# Changing a nanobody against a Streptomyces regulatory protein

The target is a regulatory protein from Streptomyces, or possibly one domain of it: MTEAPHPSGTPDVQGAQIRVFSPNAGLVDGVPVTAPPYGDIQDVVLSILQQRAQQMGGPALAAITDDRFGSTIHLLVHPDGSTEQLA

The starting nanobody, numbered sequentially rather than by an antibody scheme: EVQLQASGGGLVQPGGSLRLSCAASGINSDDFSFSWYRQAPGKQREVVATIYHDGGTSYQDSVEGRFTISRDMAKNTVYLQMNSLKPEDTAVYFCNARDSDVRWLRYWGQGTQVTVSS

A model of the two together, with the target as the first chain:
Amino acid sequence: MTEAPHPSGTPDVQGAQIRVFSPNAGLVDGVPVTAPPYGDIQDVVLSILQQRAQQMGGPALAAITDDRFGSTIHLLVHPDGSTEQLA
Amino acid sequence: EVQLQASGGGLVQPGGSLRLSCAASGINSDDFSFSWYRQAPGKQREVVATIYHDGGTSYQDSVEGRFTISRDMAKNTVYLQMNSLKPEDTAVYFCNARDSDVRWLRYWGQGTQVTVSS
């Protein structure tokens, strides 16, 4: 039985760790996420991050790695759904 | 920093018209698509109209023929002309921008209330 809750929720420094494998599949903090056939994985991930930001009352930090291109970007996702790319 | 400022909402009678404006700053809009969304009480936010970076447009079925999305590149402003307004168009309207190149970038404006009522 998986027992222990994850102790680190949303620290500013670490943030959420996002990996994208395809237009419809990825991981949010190691948990698989999928987009529906007519959807886009970015929308699914951003919706999750927006919900976290709303619960925190402030922006959610995310490091997003797209395995298809080997690139990583860092985003702040605000409670209203707007994003800001960090340097 | 990107900012979107929506305005132009108000109270109108059925059959009336309104023009919403979304002034954008902090972007050159060449690479952005813009959308108007609306959210009625107790409902999820839904897309109403989109103008793509190449100038193409799309509309929700219920507003096609009544609403027109356009933009003024010199003013960096997107408009929604709403004609033949119906009570079911009552909602808070939001403008949204998406970068066509960096597909993770989304920007939202503050809402502007549109109320269609006798």

All structures and outcomes here come from computer prediction, and none has been confirmed by experiment.

## Design 1: V102T + W104K + L105F + Y107F

These four CDR3 changes scored below the starting nanobody. The variant could not be placed reliably on the target, so its contacts are unknown. Of the residues replaced, only Trp104 had made extensive contact, nestling among the target's Val20, Gln42, Val45, Leu46, Ile64, Ile73 and Leu75. A charged lysine is a poor match for that mostly hydrophobic pocket, making it the likeliest cause.

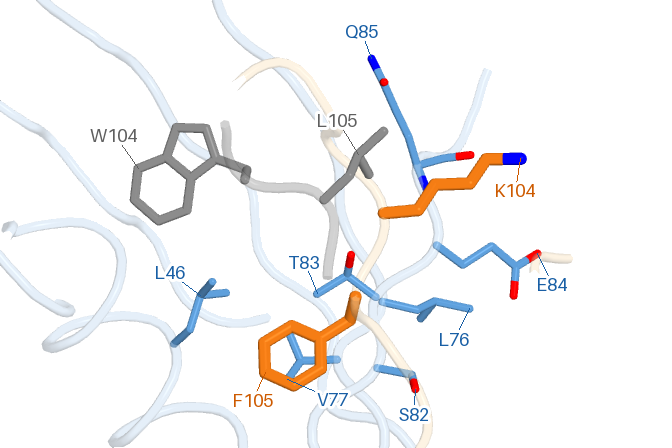
W104K and L105F overlaid on the earlier pose near target Leu46 and Thr83, with old side chains gray, new ones orange and target residues blue. These views use one predicted model apiece and draw its polar contacts as dashes; the description keeps to bonds found in a majority of the models.

## Design 2: R106G

R106G, in CDR3, underperformed the starting nanobody by a wide margin in silico. Arg106 had formed a salt bridge with the target's Asp43, rested against Leu46 and hydrogen-bonded through its backbone to Thr83. Glycine has no side chain to offer and makes the loop more flexible, which may explain why no dependable binding mode emerged.

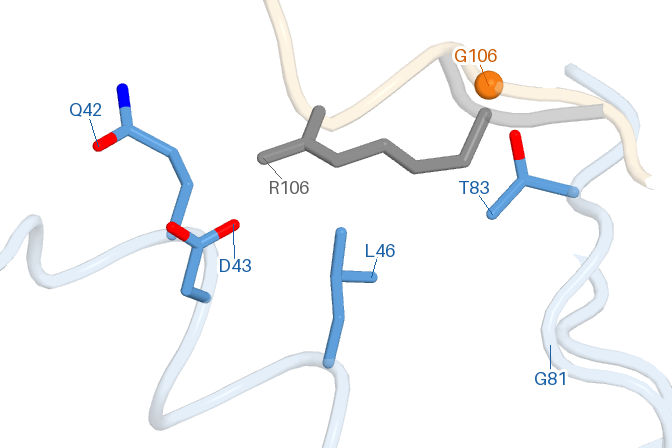
R106G overlaid on the earlier pose, beside target Asp43, Leu46 and Thr83.

## Design 3: V102N

Predicted binding was greatly improved by V102N, which became the running best. In CDR3, Val102 had only grazed Gln85 on a target strand, whereas Asn102 hydrogen-bonded to it. An amide probably suits this polar neighbor because it can both donate and accept hydrogen bonds. The binder's Arg106 also traded its salt bridge with target Asp43 for a hydrogen bond to the Gly81 backbone.

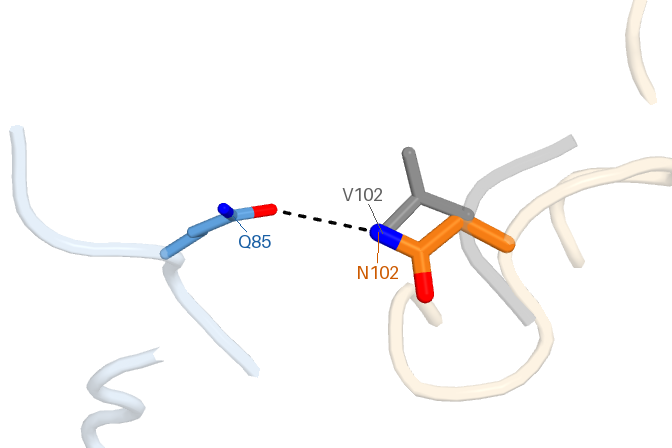
V102N next to the target's Gln85.

## Design 4: T57I + R98K + D99N + R106L

This combination came out far behind the V102N design in the prediction. In CDR3, Arg98 had paired with the target's Asp43, but Lys98 merely brushed it. Leu106 kept the backbone bonds to target Thr83 and the contact with Leu46, but lost arginine's hydrogen bonds to Gln50 and Gly81. Binder positions 57 and 99 had no lasting contact before or after, so suspicion falls on the lost arginines.

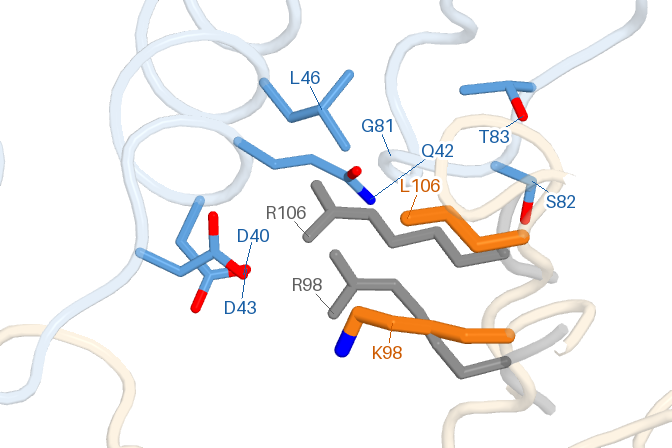
R106L and R98K with target Asp43, Leu46, Gly81 and Thr83.

## Design 5: R98Y + W104T + R106Q + Y107H

Together, these CDR3 changes were expected to reduce affinity sharply. They removed the arginine paired with target Asp43, the arginine reaching Gln50, and the tryptophan in the pocket, which a small threonine could hardly fill. The modelled placement was too uncertain to show which loss mattered most.

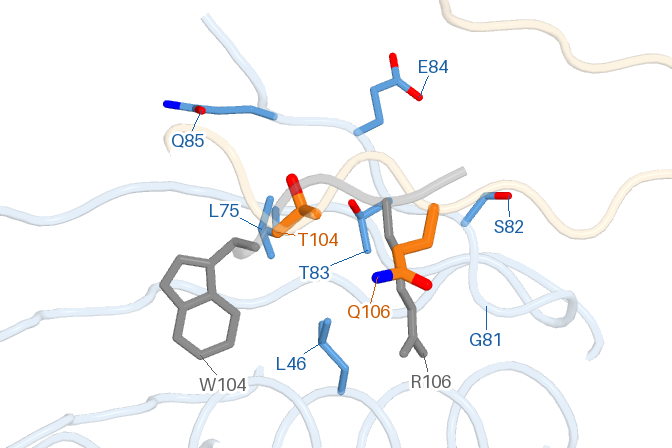
W104T and R106Q overlaid on the earlier pose, near target Leu46, Leu75 and Thr83.

## Design 6: R98E

R98E alone scored below the running best. The binder's Arg98 lost its salt bridge to Asp43 on the target helix, and glutamate found no steady partner, as one might expect of an acid facing other acids. The binder's Arg106 took over the pairing with Asp43, perhaps softening the loss, but let go of the target's Gly81.

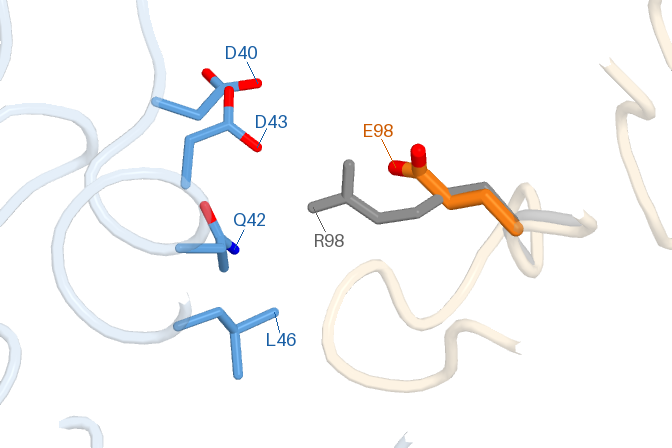
R98E near the target's Asp40 and Asp43.

## Design 7: R106G

Made this time on the V102N design, R106G greatly reduced predicted binding. Gly106 kept the backbone hydrogen bonds to target Thr83, but arginine's contacts with Leu46, Gln50 and Gly81 disappeared, and the binder's Trp108 slipped away from target Asp80. In this pose, the backbone pairing apparently could not make up for the missing side chain.

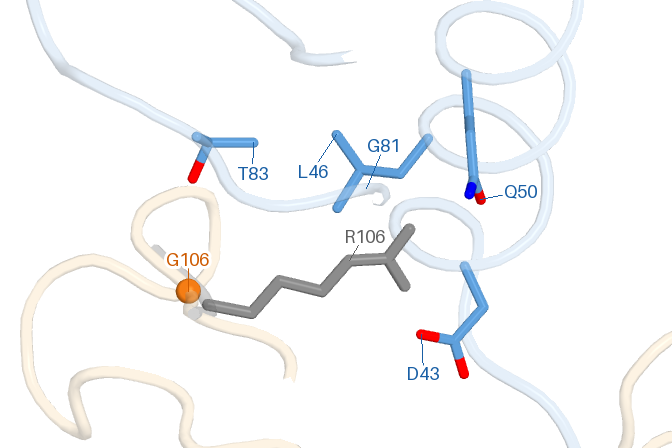
R106G with target Leu46, Gln50, Gly81 and Thr83.

## Design 8: D30S + D99V + R103G + R106Q

These four changes fell well short of the running best in silico. In CDR3, Arg103 had formed a salt bridge with the target's Asp40 and lain against Gln42, while Gly103 made only glancing contact. Gln106 preserved most of arginine's interactions, though not the bond to target Gln50. Binder positions 30 and 99 stayed out of contact, so losing positive charge near an acidic surface is a plausible cause.

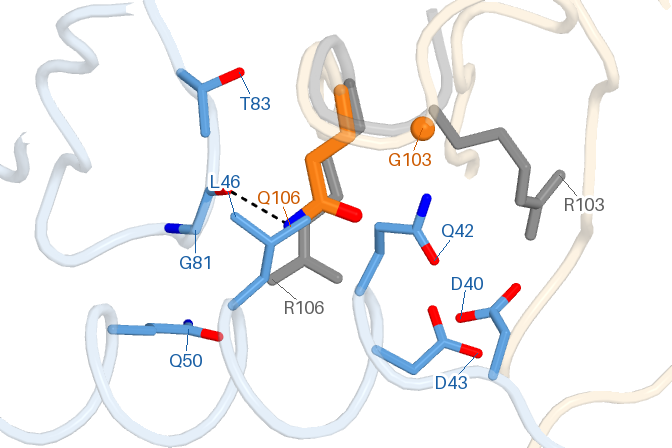
R106Q and R103G with target Asp40, Gln42, Leu46 and Gln50.

## Design 9: H53N

With H53N, predicted binding was essentially unchanged. Neither histidine nor asparagine at this CDR2 position made steady contact with the target, and the V102N design remained the running best.

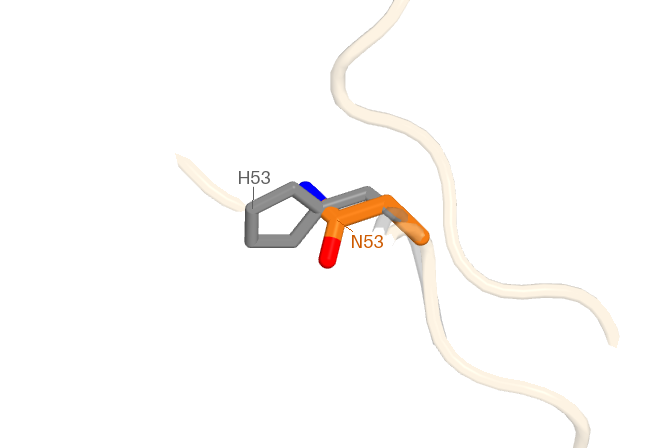
H53N, with no target residue close enough to be drawn.

## Design 10: R98G + L105F + R106L + Y107F

This set of CDR3 changes scored far below the running best. No trustworthy pose was found. Leu105 and Tyr107 had hardly engaged the target, so the likelier problem was replacing both arginines with side chains unable to hydrogen-bond to the target's Asp43 and Gln50.

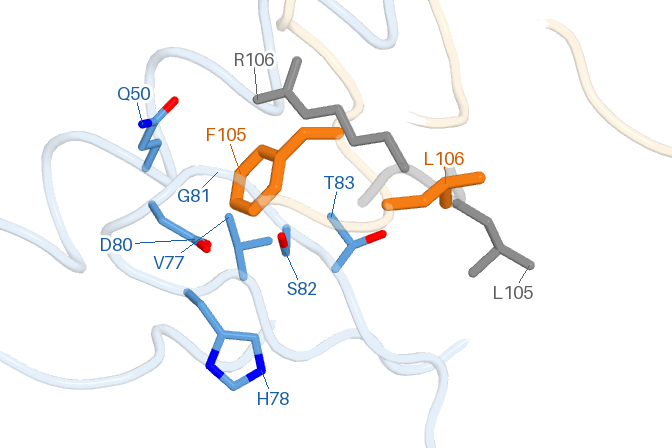
R106L and L105F overlaid on the earlier pose, near target Gln50, Gly81 and Thr83.

## Design 11: Y52A + H53N + R103P + R106G

This design outperformed the running best in silico, and all four changes were carried forward alongside V102N. Pro103 gave up arginine's salt bridge to target Asp40 but sat against Gln42 and Phe69, an aromatic partner well suited to proline's ring. Gly106 kept only the backbone bonds to target Thr83, and CDR2 positions 52 and 53 remained out of contact.

The pose also shifted. In the binder's framework, Tyr37 now touched and hydrogen-bonded to target Asp43, and Arg45 bonded to Gln50. These contacts may have replaced what Arg106 once supplied, which would explain why a change that was costly alone was tolerated here. No single change can be credited with the gain.

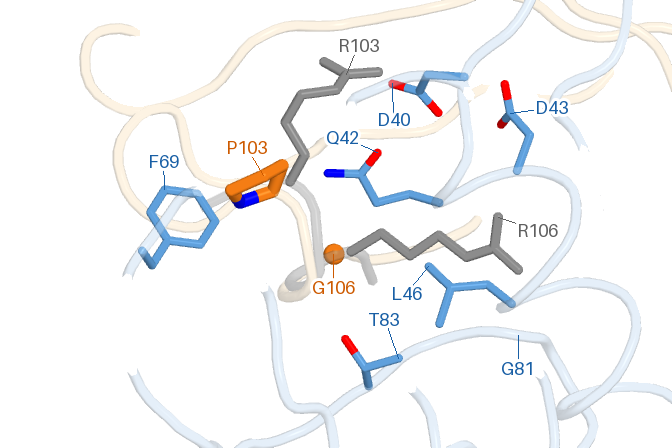
R106G and R103P with target Gln42, Leu46, Phe69 and Thr83.

## Design 12: S33I + N53D + R98K + P103S

Against the new running best, these changes came out far behind in the prediction. The binder's Arg98 had been bridging both Asp40 and Asp43 of the target, and lysine, with its smaller charged group, held only Asp43. Ser103 hydrogen-bonded to target Gln42 but lost proline's contact with Phe69. Either loss could have mattered, while binder positions 33 and 53 made no steady contact.

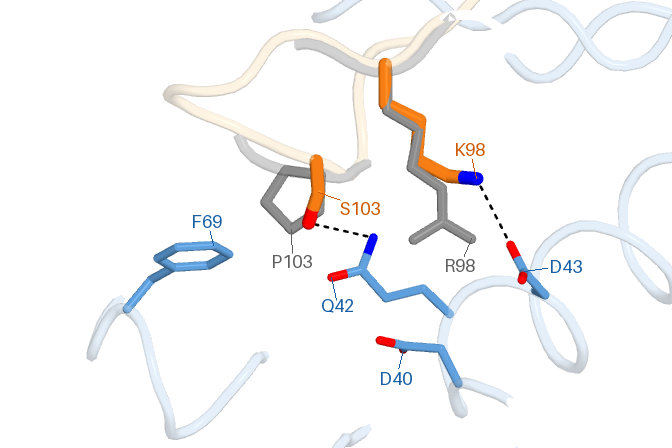
P103S and R98K with target Asp40, Gln42, Asp43 and Phe69.

## Design 13: P103V + W104F + G106M + Y107W

Predicted binding was reduced by these four CDR3 changes. Phe104 stayed in the target's pocket but no longer reached Ile73 or Leu75, and it lacked tryptophan's ring NH for bonding to Asp66. Val103 lost target Phe69, and the framework contacts with Asp43 and Gln50 vanished. New contacts from Met106 to target Leu46 and from Trp107 to the Thr83 backbone evidently did not compensate.

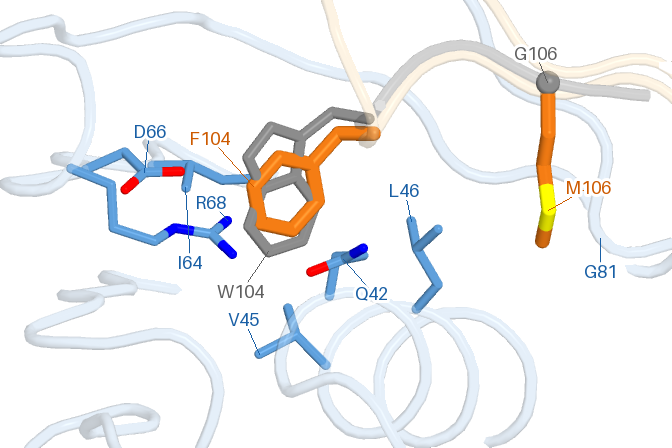
W104F and G106M with target Val45, Leu46, Ile64 and Asp66.

## Design 14: A52T + R98K + S100P + G106T

This variant underperformed badly in silico. Lys98 again held the target's Asp43 without Asp40. Thr106 kept the backbone bonds to target Thr83 but added nothing, and binder positions 52 and 100 had no steady contact. The framework's Tyr37 and Arg45 both lost their target partners, suggesting that the shifted pose was easily disturbed.

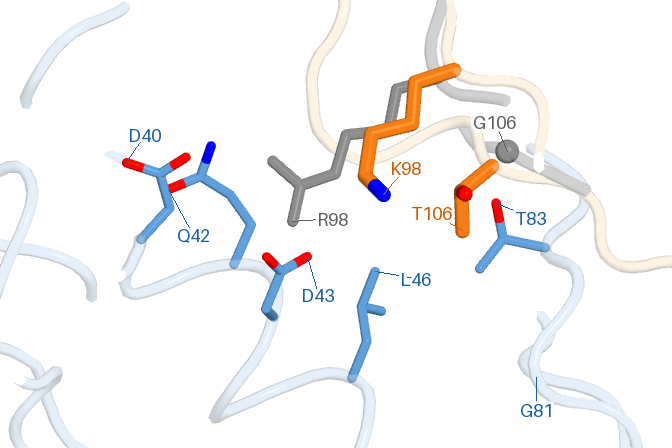
G106T and R98K with target Asp40, Asp43 and Thr83.

## Design 15: P103L + L105H + G106N + Y107R

A large drop in affinity was predicted for these CDR3 changes. Leu103 retained proline's partners, and Asn106 and Arg107 even gained contacts. However, Leu105 had lain along the target's Glu84 and Gln85, whereas His105 only skimmed Thr83, and the binder's Tyr37 fitted less closely against target Asp43. These modest losses do not fully explain so large a drop.

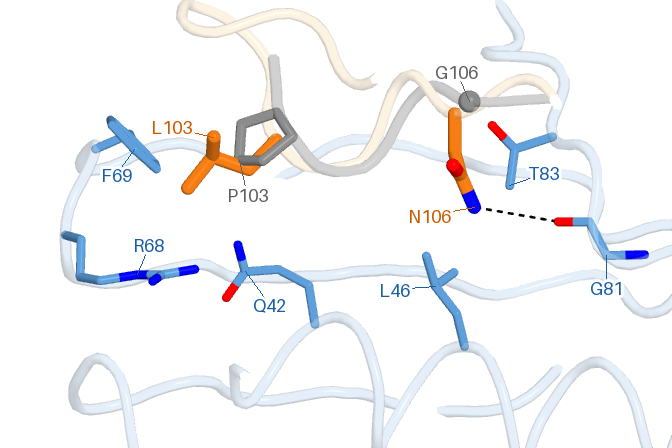
G106N and P103L with target Gln42, Leu46, Phe69 and Thr83.

## Design 16: R98E + P103H + W104I + Y107F

The prediction put this design far behind the running best. Its position on the target was left unresolved. Glutamate at binder position 98 would face the target's Asp40 and Asp43, and isoleucine at 104 offers neither tryptophan's broad ring nor its bond to target Asp66. Both are plausible causes.

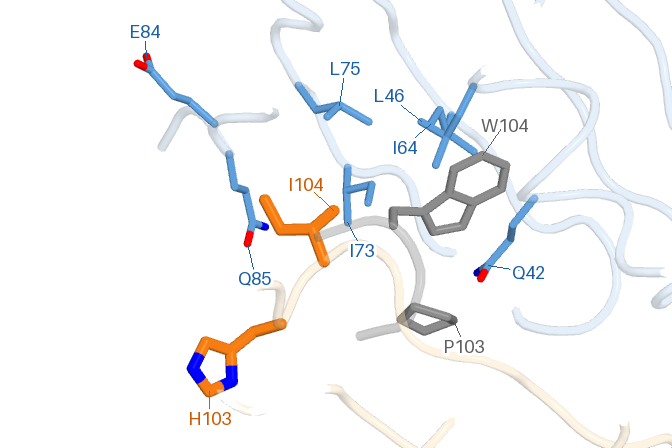
W104I and P103H overlaid on the earlier pose, near target Gln42, Leu46, Ile64 and Leu75.

## Design 17: F32Y + F34M + D101E + P103D

These changes scored well below the running best. Asp103 hydrogen-bonded to the target's Gln42 but lost Phe69, and it added negative charge near an acidic region. The framework's Asp61 also parted from target Tyr38. Positions 32 and 34 in CDR1 and 101 in CDR3 had no steady target contact, although they could have affected the shape of the loops.

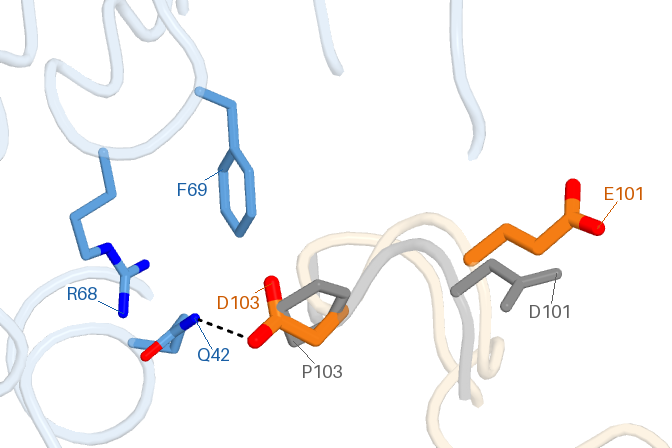
P103D and D101E near target Gln42, Arg68 and Phe69.

## Design 18: R98E

On this running best, R98E alone was expected to reduce affinity greatly. The salt bridges to target Asp40 and Asp43 disappeared, along with the framework contacts to Asp43 and Gln50, despite small gains by the binder's Trp104 and Trp108. The penalty was heavier than in Design 6, perhaps because Arg106 was no longer there to step in.

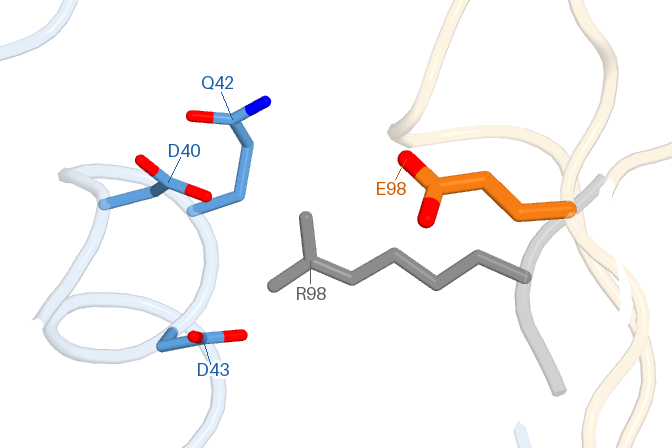
R98E facing the target's Asp40, Gln42 and Asp43.

## Design 19: R98S + N102D + L105T + G106E

Predicted binding fell steeply with these CDR3 changes. The variant had no convincing pose, so no individual contact can be blamed. Removing Arg98 while adding two acids made the loop considerably more negative, probably a poor match for the target's Asp40, Asp43 and Glu84.

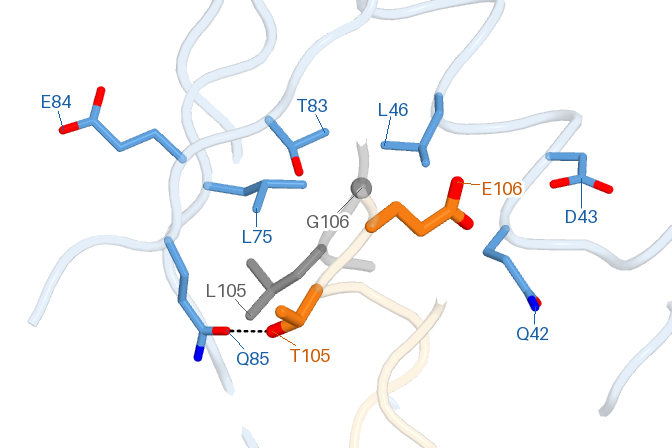
G106E and L105T overlaid on the earlier pose, near target Asp43, Thr83, Glu84 and Gln85.

## The final design: Y52A + H53N + V102N + R103P + R106G

Design 11 was the best overall, scoring far above the starting nanobody, with a moderately confident predicted interface.

Its sequence: EVQLQASGGGLVQPGGSLRLSCAASGINSDDFSFSWYRQAPGKQREVVATIANDGGTSYQDSVEGRFTISRDMAKNTVYLQMNSLKPEDTAVYFCNARDSDNPWLGYWGQGTQVTVSS

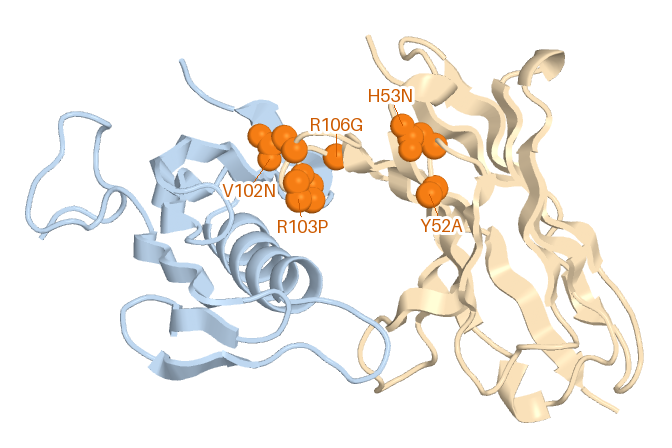
The final complex, with the target pale blue, the binder pale orange and side chains that differ from the start shown as orange spheres.

## What this target wants from a binder

The predictions favored a CDR3 that fills the hydrophobic pocket between the target's helix and strands. Tryptophan at binder position 104 did this while hydrogen-bonding to target Asp66. Every design replacing it fell behind, though it was never changed alone.

Two polar positions had the most direct support. Arginine at binder position 98 paired with the target's Asp40 and Asp43, and asparagine at 102 bonded to Gln85. Around them, the favored design set Pro103 against target Phe69 and Leu105 along Glu84 and Gln85.

At binder position 106, the backbone paired with target Thr83, and the preferred side chain depended on context. Arginine was favored in the original pose, while glycine was tolerated in the shifted one, where the framework's Tyr37 and Arg45 engaged target Asp43 and Gln50. The framework also contributed Val47, Gln60 and Asp61 around target Tyr38, and Trp108 at Gly81 and Ser82.

The predictions argued against an acid at binder position 98 and, less directly, against lysine there, a smaller residue at 104, extra negative charge in CDR3, and changes that pull the framework away from the target's helix.